# Replacements in a minibinder against a Chromatiaceae PIN-domain protein

Target sequence: MRLVTNASPLIFLAKIELLPMLRSCFLQVLAPPAVVAETRLDLPGFIECREISEIGHAFVRGAIGTLHRGEVEAIVLAREQGIDLVAIDDKAARSRASQMGLRPIGTLGLIVLAHRLGHLDASTAMTKVDELVDIHGLYLSSHVRRQIRSQLGGSFTGTVKR

Starting binder, 65 residues: SMMTKEEIIKELLALLEKFKNGDEAVKPRIEELLGMINAHPDFTDSEKRMYNLKAMEIDMPGLFQ

Here is the predicted structure of the unmutated complex.
Amino acid sequence: MRLVTNASPLIFLAKIELLPMLRSCFLQVLAPPAVVAETRLDLPGFIECREISEIGHAFVRGAIGTLHRGEVEAIVLAREQGIDLVAIDDKAARSRASQMGLRPIGTLGLIVLAHRLGHLDASTAMTKVDELVDIHGLYLSSHVRRQIRSQLGGSFTGTVKR
Amino acid sequence: SMMTKEEIIKELLALLEKFKNGDEAVKPRIEELLGMINAHPDFTDSEKRMYNLKAMEIDMPGLFQ
């Protein structure tokens, strides 16, 4: 299973020190140059910077103004590489990815996936989710937040209240 | 007794379809089958990732929207 990622998931995972979990979850992680530049991070070497085609760049130039360049480049890279899973947090960009036949997943979905695969324990996962929402301003509906707590076993919430 | 890989996949896909159609009572069994997949020697790491992701798209669609 391979992943193409936008800048926001990389920035958020870096802020909470979970970038290495992407190596455990995916055989390959790619990002286009505009995404890598946008992060302003020294990314781990397993995150492969991959250029899109000249035709892809022409598509990006025509689509800028509806989405950010990094988002459009990530979508184009995924389509050119035959990778259907894309890490994107922005709602409009997720909608565009879905319309183009891709499978968008947010930063929090990557954390839940890492937990389901046994790479991240429930207590750590829930702490990091709460940090992203409460400290780093990642938007999350109360409904989805409750689903994440239920998926992680709810023990974190029960422990805190006792 | 241990279920075969094929038995686990067949039951998981059938229960995911039921969950998608509104039968939320099957969720504990889905979770049990995913646990079996994660521990089963006949599943590759790629297959474990695929089935966990497939299940998440159905039982936690808010993470993908």

The target is a predicted nucleic acid-binding protein from Chromatiaceae that contains a PIN domain. Its site is a largely nonpolar surface formed by M1, C25, the strand residues L85 and I105, and the helical residues L108, G109, V112, L113, L117 and I148. Around these lie the polar R94, R103, R116, Q147 and Q151.

The starting binder meets this surface with R49, N52, L53 and M56 of helix 3, followed by M60, L63 and F64 in its C-terminal loop. Binder E57 and D59 form salt bridges with target R103 and R116, respectively.

All structures and binding effects here are computed, and none is measured. Each mutant is built on and compared with the reference, meaning the best design up to that point.

## S46D+Q65N

Per the model, binding after S46D+Q65N moves upward relative to the starting design. In helix 3, S46 only grazes target M1, whereas D46 hydrogen-bonds to its backbone. At the binder's C terminus, Q65 has a backbone hydrogen bond to target R94, which N65 merely brushes. The new bond to M1 is a plausible source of the gain, but neither replacement is tested alone. Both enter the reference.

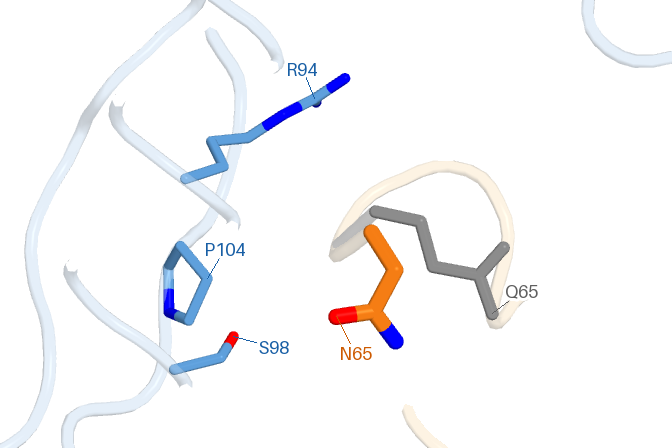
Q65N near target R94, S98 and P104, with the old side chain in gray, the new one in orange and target residues in blue. Here and below, any dashes link polar atoms that lie close in one sampled model; the text counts only contacts that most of the models share.

## R49W

The predicted interaction of the R49W mutant loses a great deal of strength against the reference. R49, in helix 3, lies against target M1, C25 and L117 and hydrogen-bonds to the C25 backbone. Tryptophan keeps all of this and adds target F26 and L113. Farther along, binder D59 trades its salt bridge with target R116 for a backbone hydrogen bond to Q147. The rigid indole may fit only by shifting the helix. R49 stays.

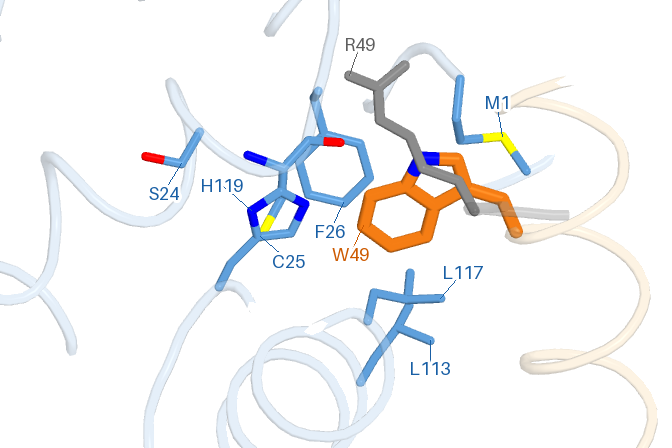
R49W among target M1, C25, F26, L113 and L117.

## N38W

Computed for N38W: weaker binding to the target. N38, in helix 2, hydrogen-bonds to the backbone of target R116, while tryptophan rests on target L117 instead. Binder K27 and I30 gain contact with target F156, and D46 with M1, but binder R49 loses its packing against C25 and the D59 salt bridge breaks. The added nonpolar contact apparently does not repay the lost polar bonds, and the replacement is dropped.

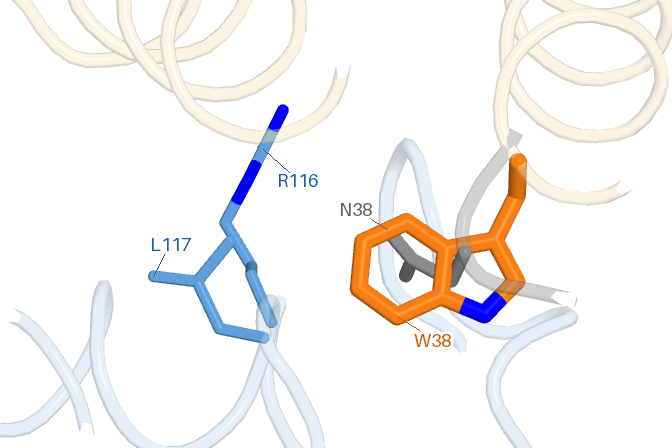
N38W beside target R116 and L117.

## R49T

With R49T, the modelled hold of the binder on the target tightens. Threonine gives up arginine's contact and hydrogen bond with target C25, keeps M1 and L117, and adds L113. Binder L53 now also reaches L113, N52 hydrogen-bonds to target R116, and D59 leaves R116 for a hydrogen bond to target Q151. A short side chain here seems to let helix 3 settle more favorably on the nonpolar surface. R49T is carried forward.

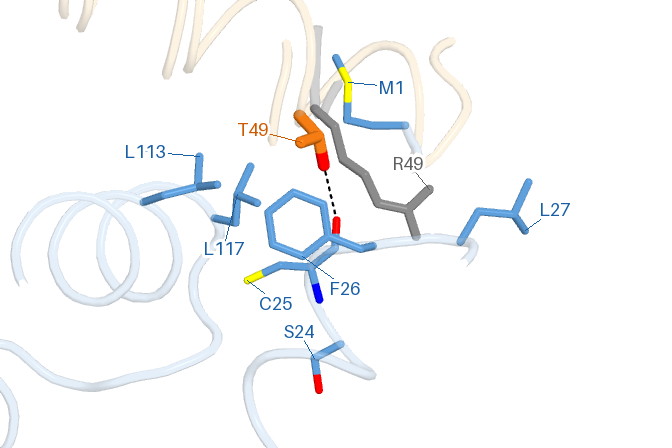
R49T with target M1, C25, F26, L113 and L117.

## F64I

Relative to the new reference, predicted binding moves downward after F64I. In the binder's loop, F64 leans on target I105. Isoleucine loses that contact and only skims target R94, G106 and G109. Binder L53, M60 and L63 also lose touch with target L113, I148 and V112, respectively, which suggests that the ring helps seat its neighbors. F64 is retained.

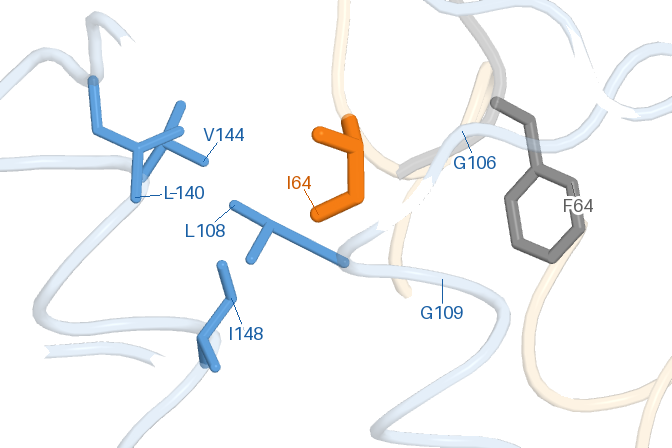
F64I, with the old binder laid onto the new pose, near target G106, L108, G109, V144 and I148.

## L53Y+D59P

In the model, the interaction made by L53Y+D59P loses much of the reference's strength. Both positions are in helix 3. L53 sits against target L85 and L113, whereas tyrosine keeps L85, turns toward R103 and I105, and hydrogen-bonds to the P104 backbone. P59 loses the hydrogen bond to target Q151. Binder K54 also comes near the like-charged target R103, and L63 slips off V112. Either the bulky ring or proline's lack of a backbone NH could disturb the helix's fit. Neither is kept.

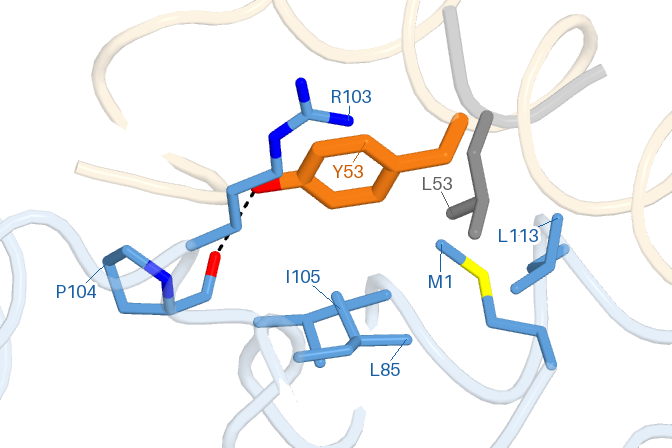
L53Y among target L85, R103, P104, I105 and L113.

## T49Y+M60S

Computed for T49Y+M60S: much weaker binding. Y49 adds target C25 and F26 to threonine's contacts and hydrogen-bonds to the C25 backbone, much as tryptophan does. In the loop, S60 stays against target Q147 and Q151 and hydrogen-bonds to the latter, but lacks methionine's reach to I148. The result fits a dislike of large rings at binder position 49, although the shorter side chain at 60 may share the blame. The reference stands.

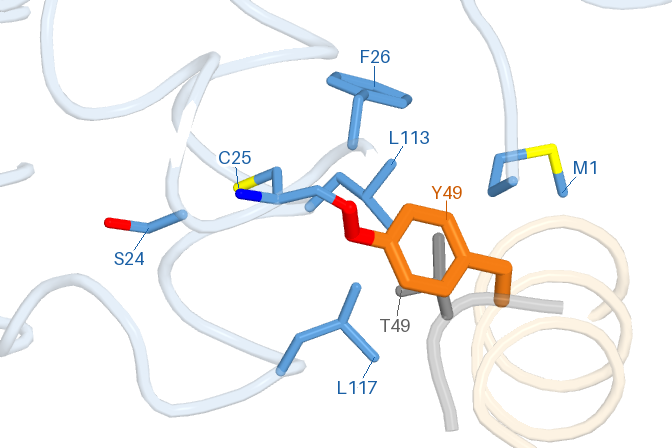
T49Y facing target M1, C25, F26, L113 and L117.

## L53F+E57W

With L53F+E57W, the binder's predicted hold loosens sharply. F53 leaves target L113, keeps L85 and picks up M1, R103 and I105. One helical turn on, W57 lies against target R103 and P104 in place of glutamate's salt bridge to R103. Binder N52 also loses its hydrogen bond to target R116. Two neighboring rings may crowd this edge of the site, and the pair is discarded.

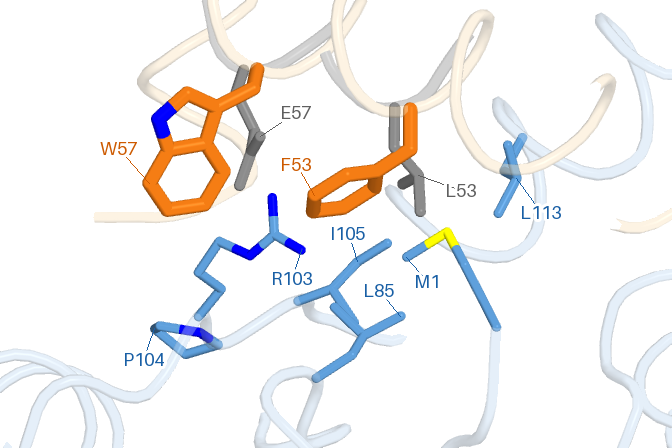
L53F+E57W against target M1, L85, R103, P104, I105 and L113.

## M56D

Per the model, binding after M56D moves far downward. M56 extends from helix 3 across target V112, L113 and R116. Aspartate touches only R116, with which it forms a salt bridge, and binder N52 and D59 lose their hydrogen bonds to target R116 and Q151. A short, charged group is costly to strip of water and probably cannot stand in for methionine's cover of this nonpolar patch. M56 stays.

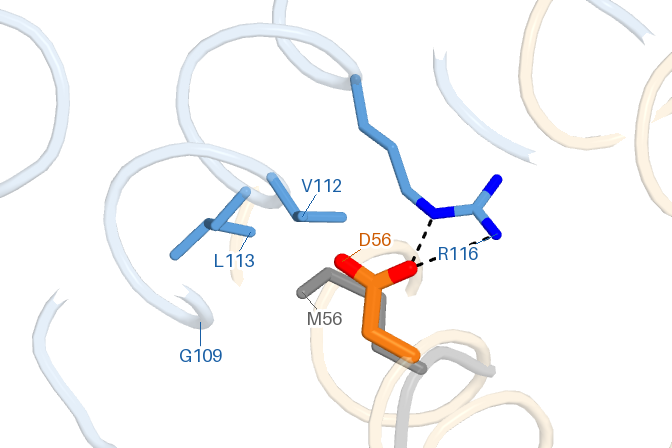
M56D over target G109, V112, L113 and R116.

## L53F

The computed interaction of the L53F mutant loses strength against the reference. The ring again exchanges target L113 for M1, R103 and I105 while keeping L85, so leucine's fit seems to matter more than a wider spread of contacts. The loss is smaller than with L53F+E57W, implying that W57 adds harm of its own alongside F53. Leucine remains.

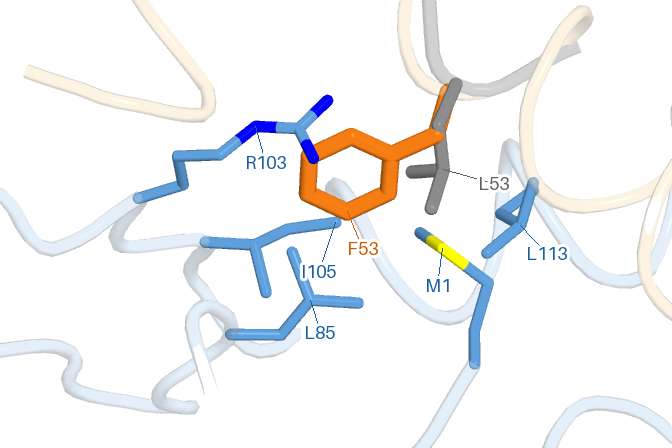
L53F among target M1, L85, R103, I105 and L113.

## T49V+G62L

Computed for T49V+G62L: essentially unaltered binding. Valine, close to threonine in size and shape, keeps target M1 and L117 but loses L113. In the loop, G62 hardly meets target R94 and V144, whereas L62 makes a backbone hydrogen bond to R94 and rests on V144. The replacements may each be neutral or may offset one another. Neither is adopted.

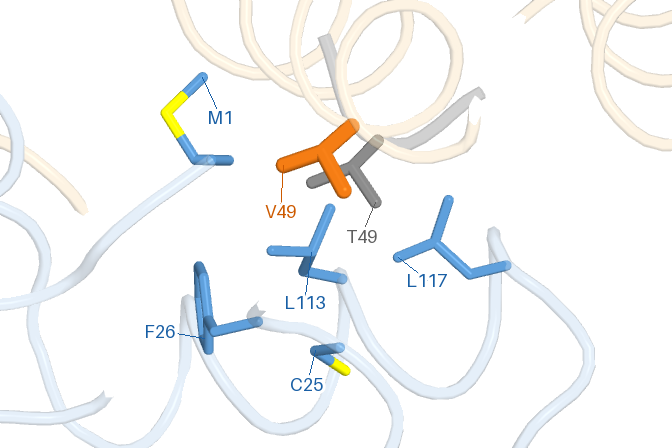
T49V beside target M1, C25, F26, L113 and L117.

## E57L+D59N

With E57L+D59N, the hold on the target is predicted to loosen. L57 still touches target R103 but cannot form a salt bridge, and N59 keeps only a faint contact with target Q151 where aspartate makes a hydrogen bond. Removing two negative charges from helix 3 plausibly lessens its attraction to this arginine-rich site, though the share of each is unknown. Both acids stay.

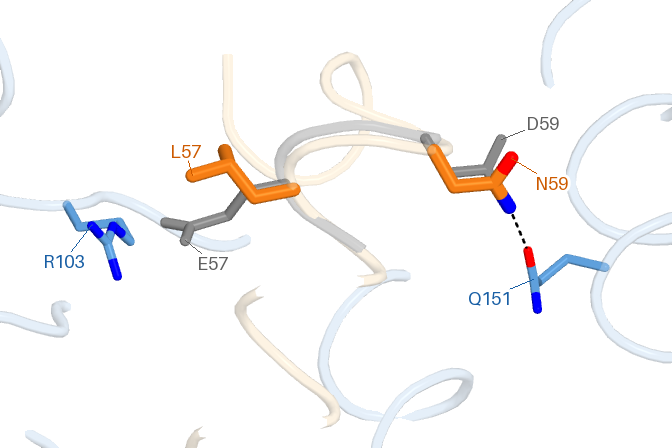
E57L+D59N with target R103 and Q151.

## D59H+F64V

Modelled binding after D59H+F64V moves downward from the reference. H59 has a backbone hydrogen bond to target Q147 instead of aspartate's bond to Q151, and binder M60 loses contact with Q147. V64 still meets target I105, but with less surface to offer than phenylalanine. This echoes F64I, although the change at 59 could also contribute. The mutant is set aside.

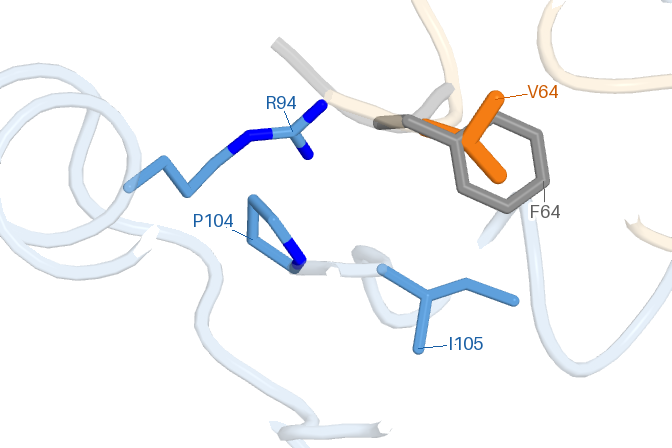
F64V near target R94, P104 and I105.

## A55F

The predicted interaction of the A55F mutant gains strength over the reference. A55, in helix 3, has no lasting contact with the target, while phenylalanine reaches target R116. An aromatic face suits both the aliphatic stem and the charged tip of arginine. No other contact is gained or lost, so the ring probably extends the interface without disturbing it. A55F joins the reference.

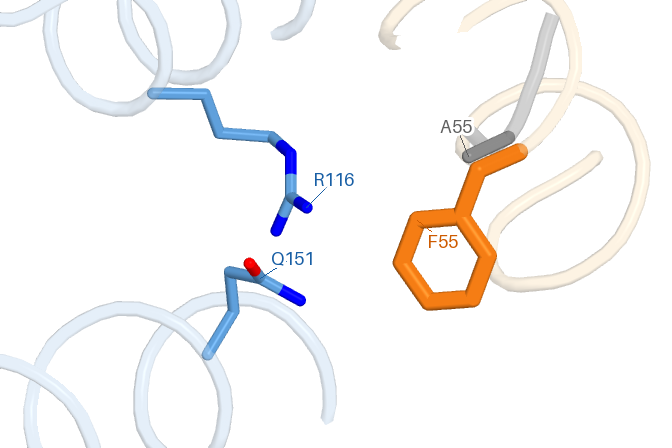
A55F alongside target R116 and Q151.

## F55W+E57M

Computed for F55W+E57M: about the same binding as the updated reference. W55 makes only glancing contact with target R116, and M57 lies along target R103 without the salt bridge. These contacts would suggest a loss and do not explain the result. At least in this pairing, the salt bridge appears dispensable. F55 and E57 are retained.

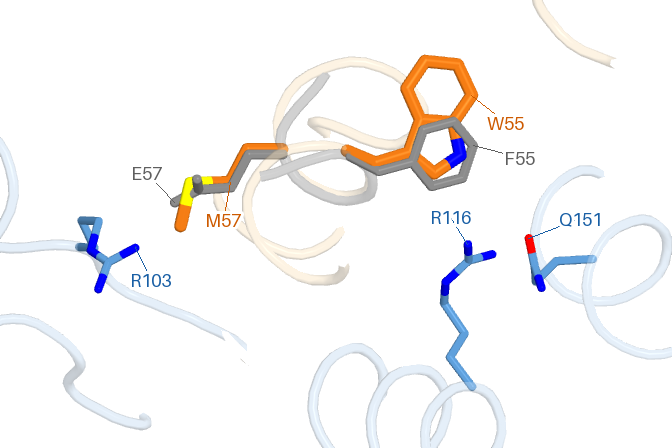
F55W+E57M with target R103, R116 and Q151.

## L53M+M56E

With L53M+M56E, the binder's computed hold loosens greatly. M53 preserves leucine's contacts with target L85 and L113 and adds I105. E56 abandons target G109, V112 and L113 for a salt bridge with R116 and a hydrogen bond to Q151. Binder T49 also loses L113, and N52 its hydrogen bond to R116. The resemblance to M56D points to the acid at 56, but M53 is not tested alone. Both are rejected.

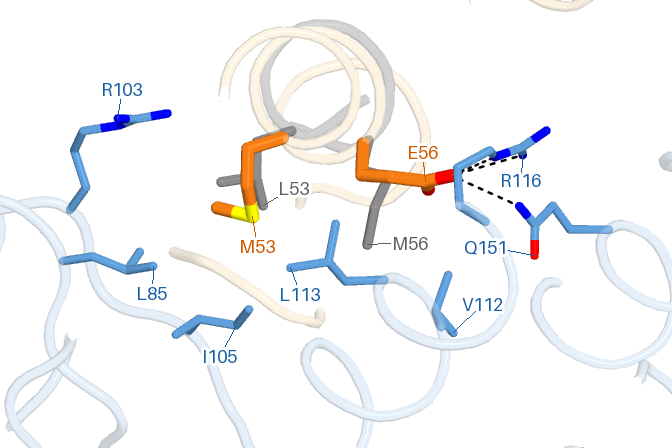
L53M+M56E among target L85, I105, V112, L113, R116 and Q151.

## L63T+N65W

Per the model, binding after L63T+N65W moves downward. In the loop, L63 nestles among target L108, G109, V112, V144 and I148, with a main-chain hydrogen bond to the G106 backbone. Threonine holds none of these steadily. N65, whose backbone in this reference hydrogen-bonds to target K91 and R94, gives way to a tryptophan that only grazes D89 and R94. The loop seems to lose its anchoring at both positions, and the reference is unchanged.

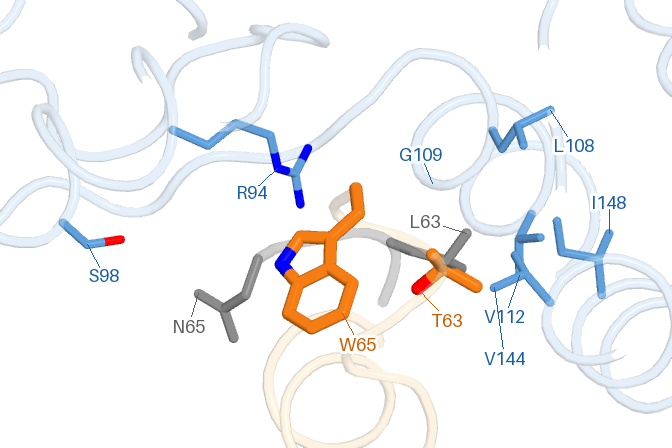
L63T+N65W near target R94, L108, G109, V112, V144 and I148.

## L53E

The interaction made by the L53E mutant is predicted to lose a great deal of strength. Glutamate keeps leucine's contacts with target L85 and L113 and forms a salt bridge with R103, but binder E57 loses its own bridge to that arginine. The likely net effect is a charge placed beside nonpolar residues with no added pairing to pay for it. L53 stays.

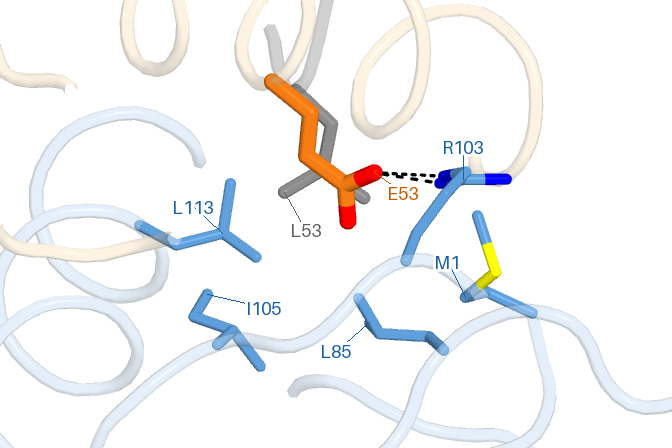
L53E among target M1, L85, R103, I105 and L113.

## The final design: S46D+R49T+A55F+Q65N

The best design overall carries S46D+R49T+A55F+Q65N and is predicted to bind far better than the starting binder, with a confidently modelled interface.

Final sequence: SMMTKEEIIKELLALLEKFKNGDEAVKPRIEELLGMINAHPDFTDDEKTMYNLKFMEIDMPGLFN

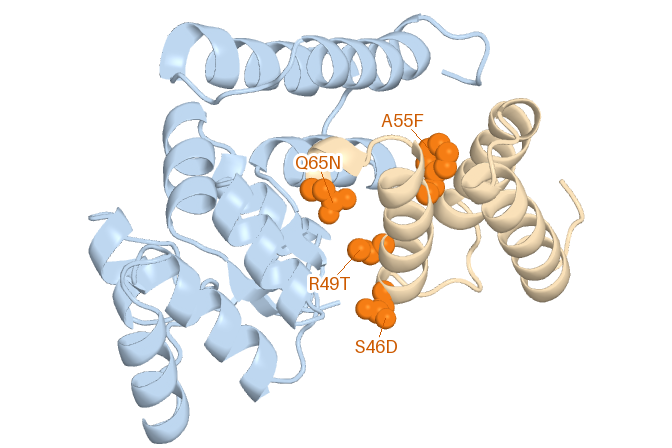
The whole final complex, with the target in pale blue, the binder in pale orange and the side chains that differ from the start as orange spheres.

## What this target wants from a binder

The predictions favor a closely fitting, mostly nonpolar face on binder helix 3. That means a small, branched residue such as threonine at 49 against target M1, L113 and L117, leucine at 53 against L85 and L113, and methionine at 56 across G109, V112 and L113. In the binder's loop they favor phenylalanine at 64 on target I105. Keeping L63 in its nonpolar pocket and M60 against target Q147 and Q151 also looks preferable, though that evidence comes from paired replacements.

At the rim, the predictions favor partners for the target's arginines and exposed backbone. Target R116 is met by the ring of binder F55, a salt bridge from E31 and hydrogen bonds from N38 and N52. Binder D46 bonds to the backbone of target M1, and the loop's backbone to target K91 and R94. Binder E57 pairs with target R103, although methionine is tolerated there alongside W55. Every mutant that replaces D59 fares worse, but each also carries another replacement.

The models argue against large rings at binder positions 38, 49 and 53, acids at 53 or 56, and smaller branched side chains at 64. Added contacts or a new salt bridge are not expected to help when they come at the expense of the fit at the nonpolar center.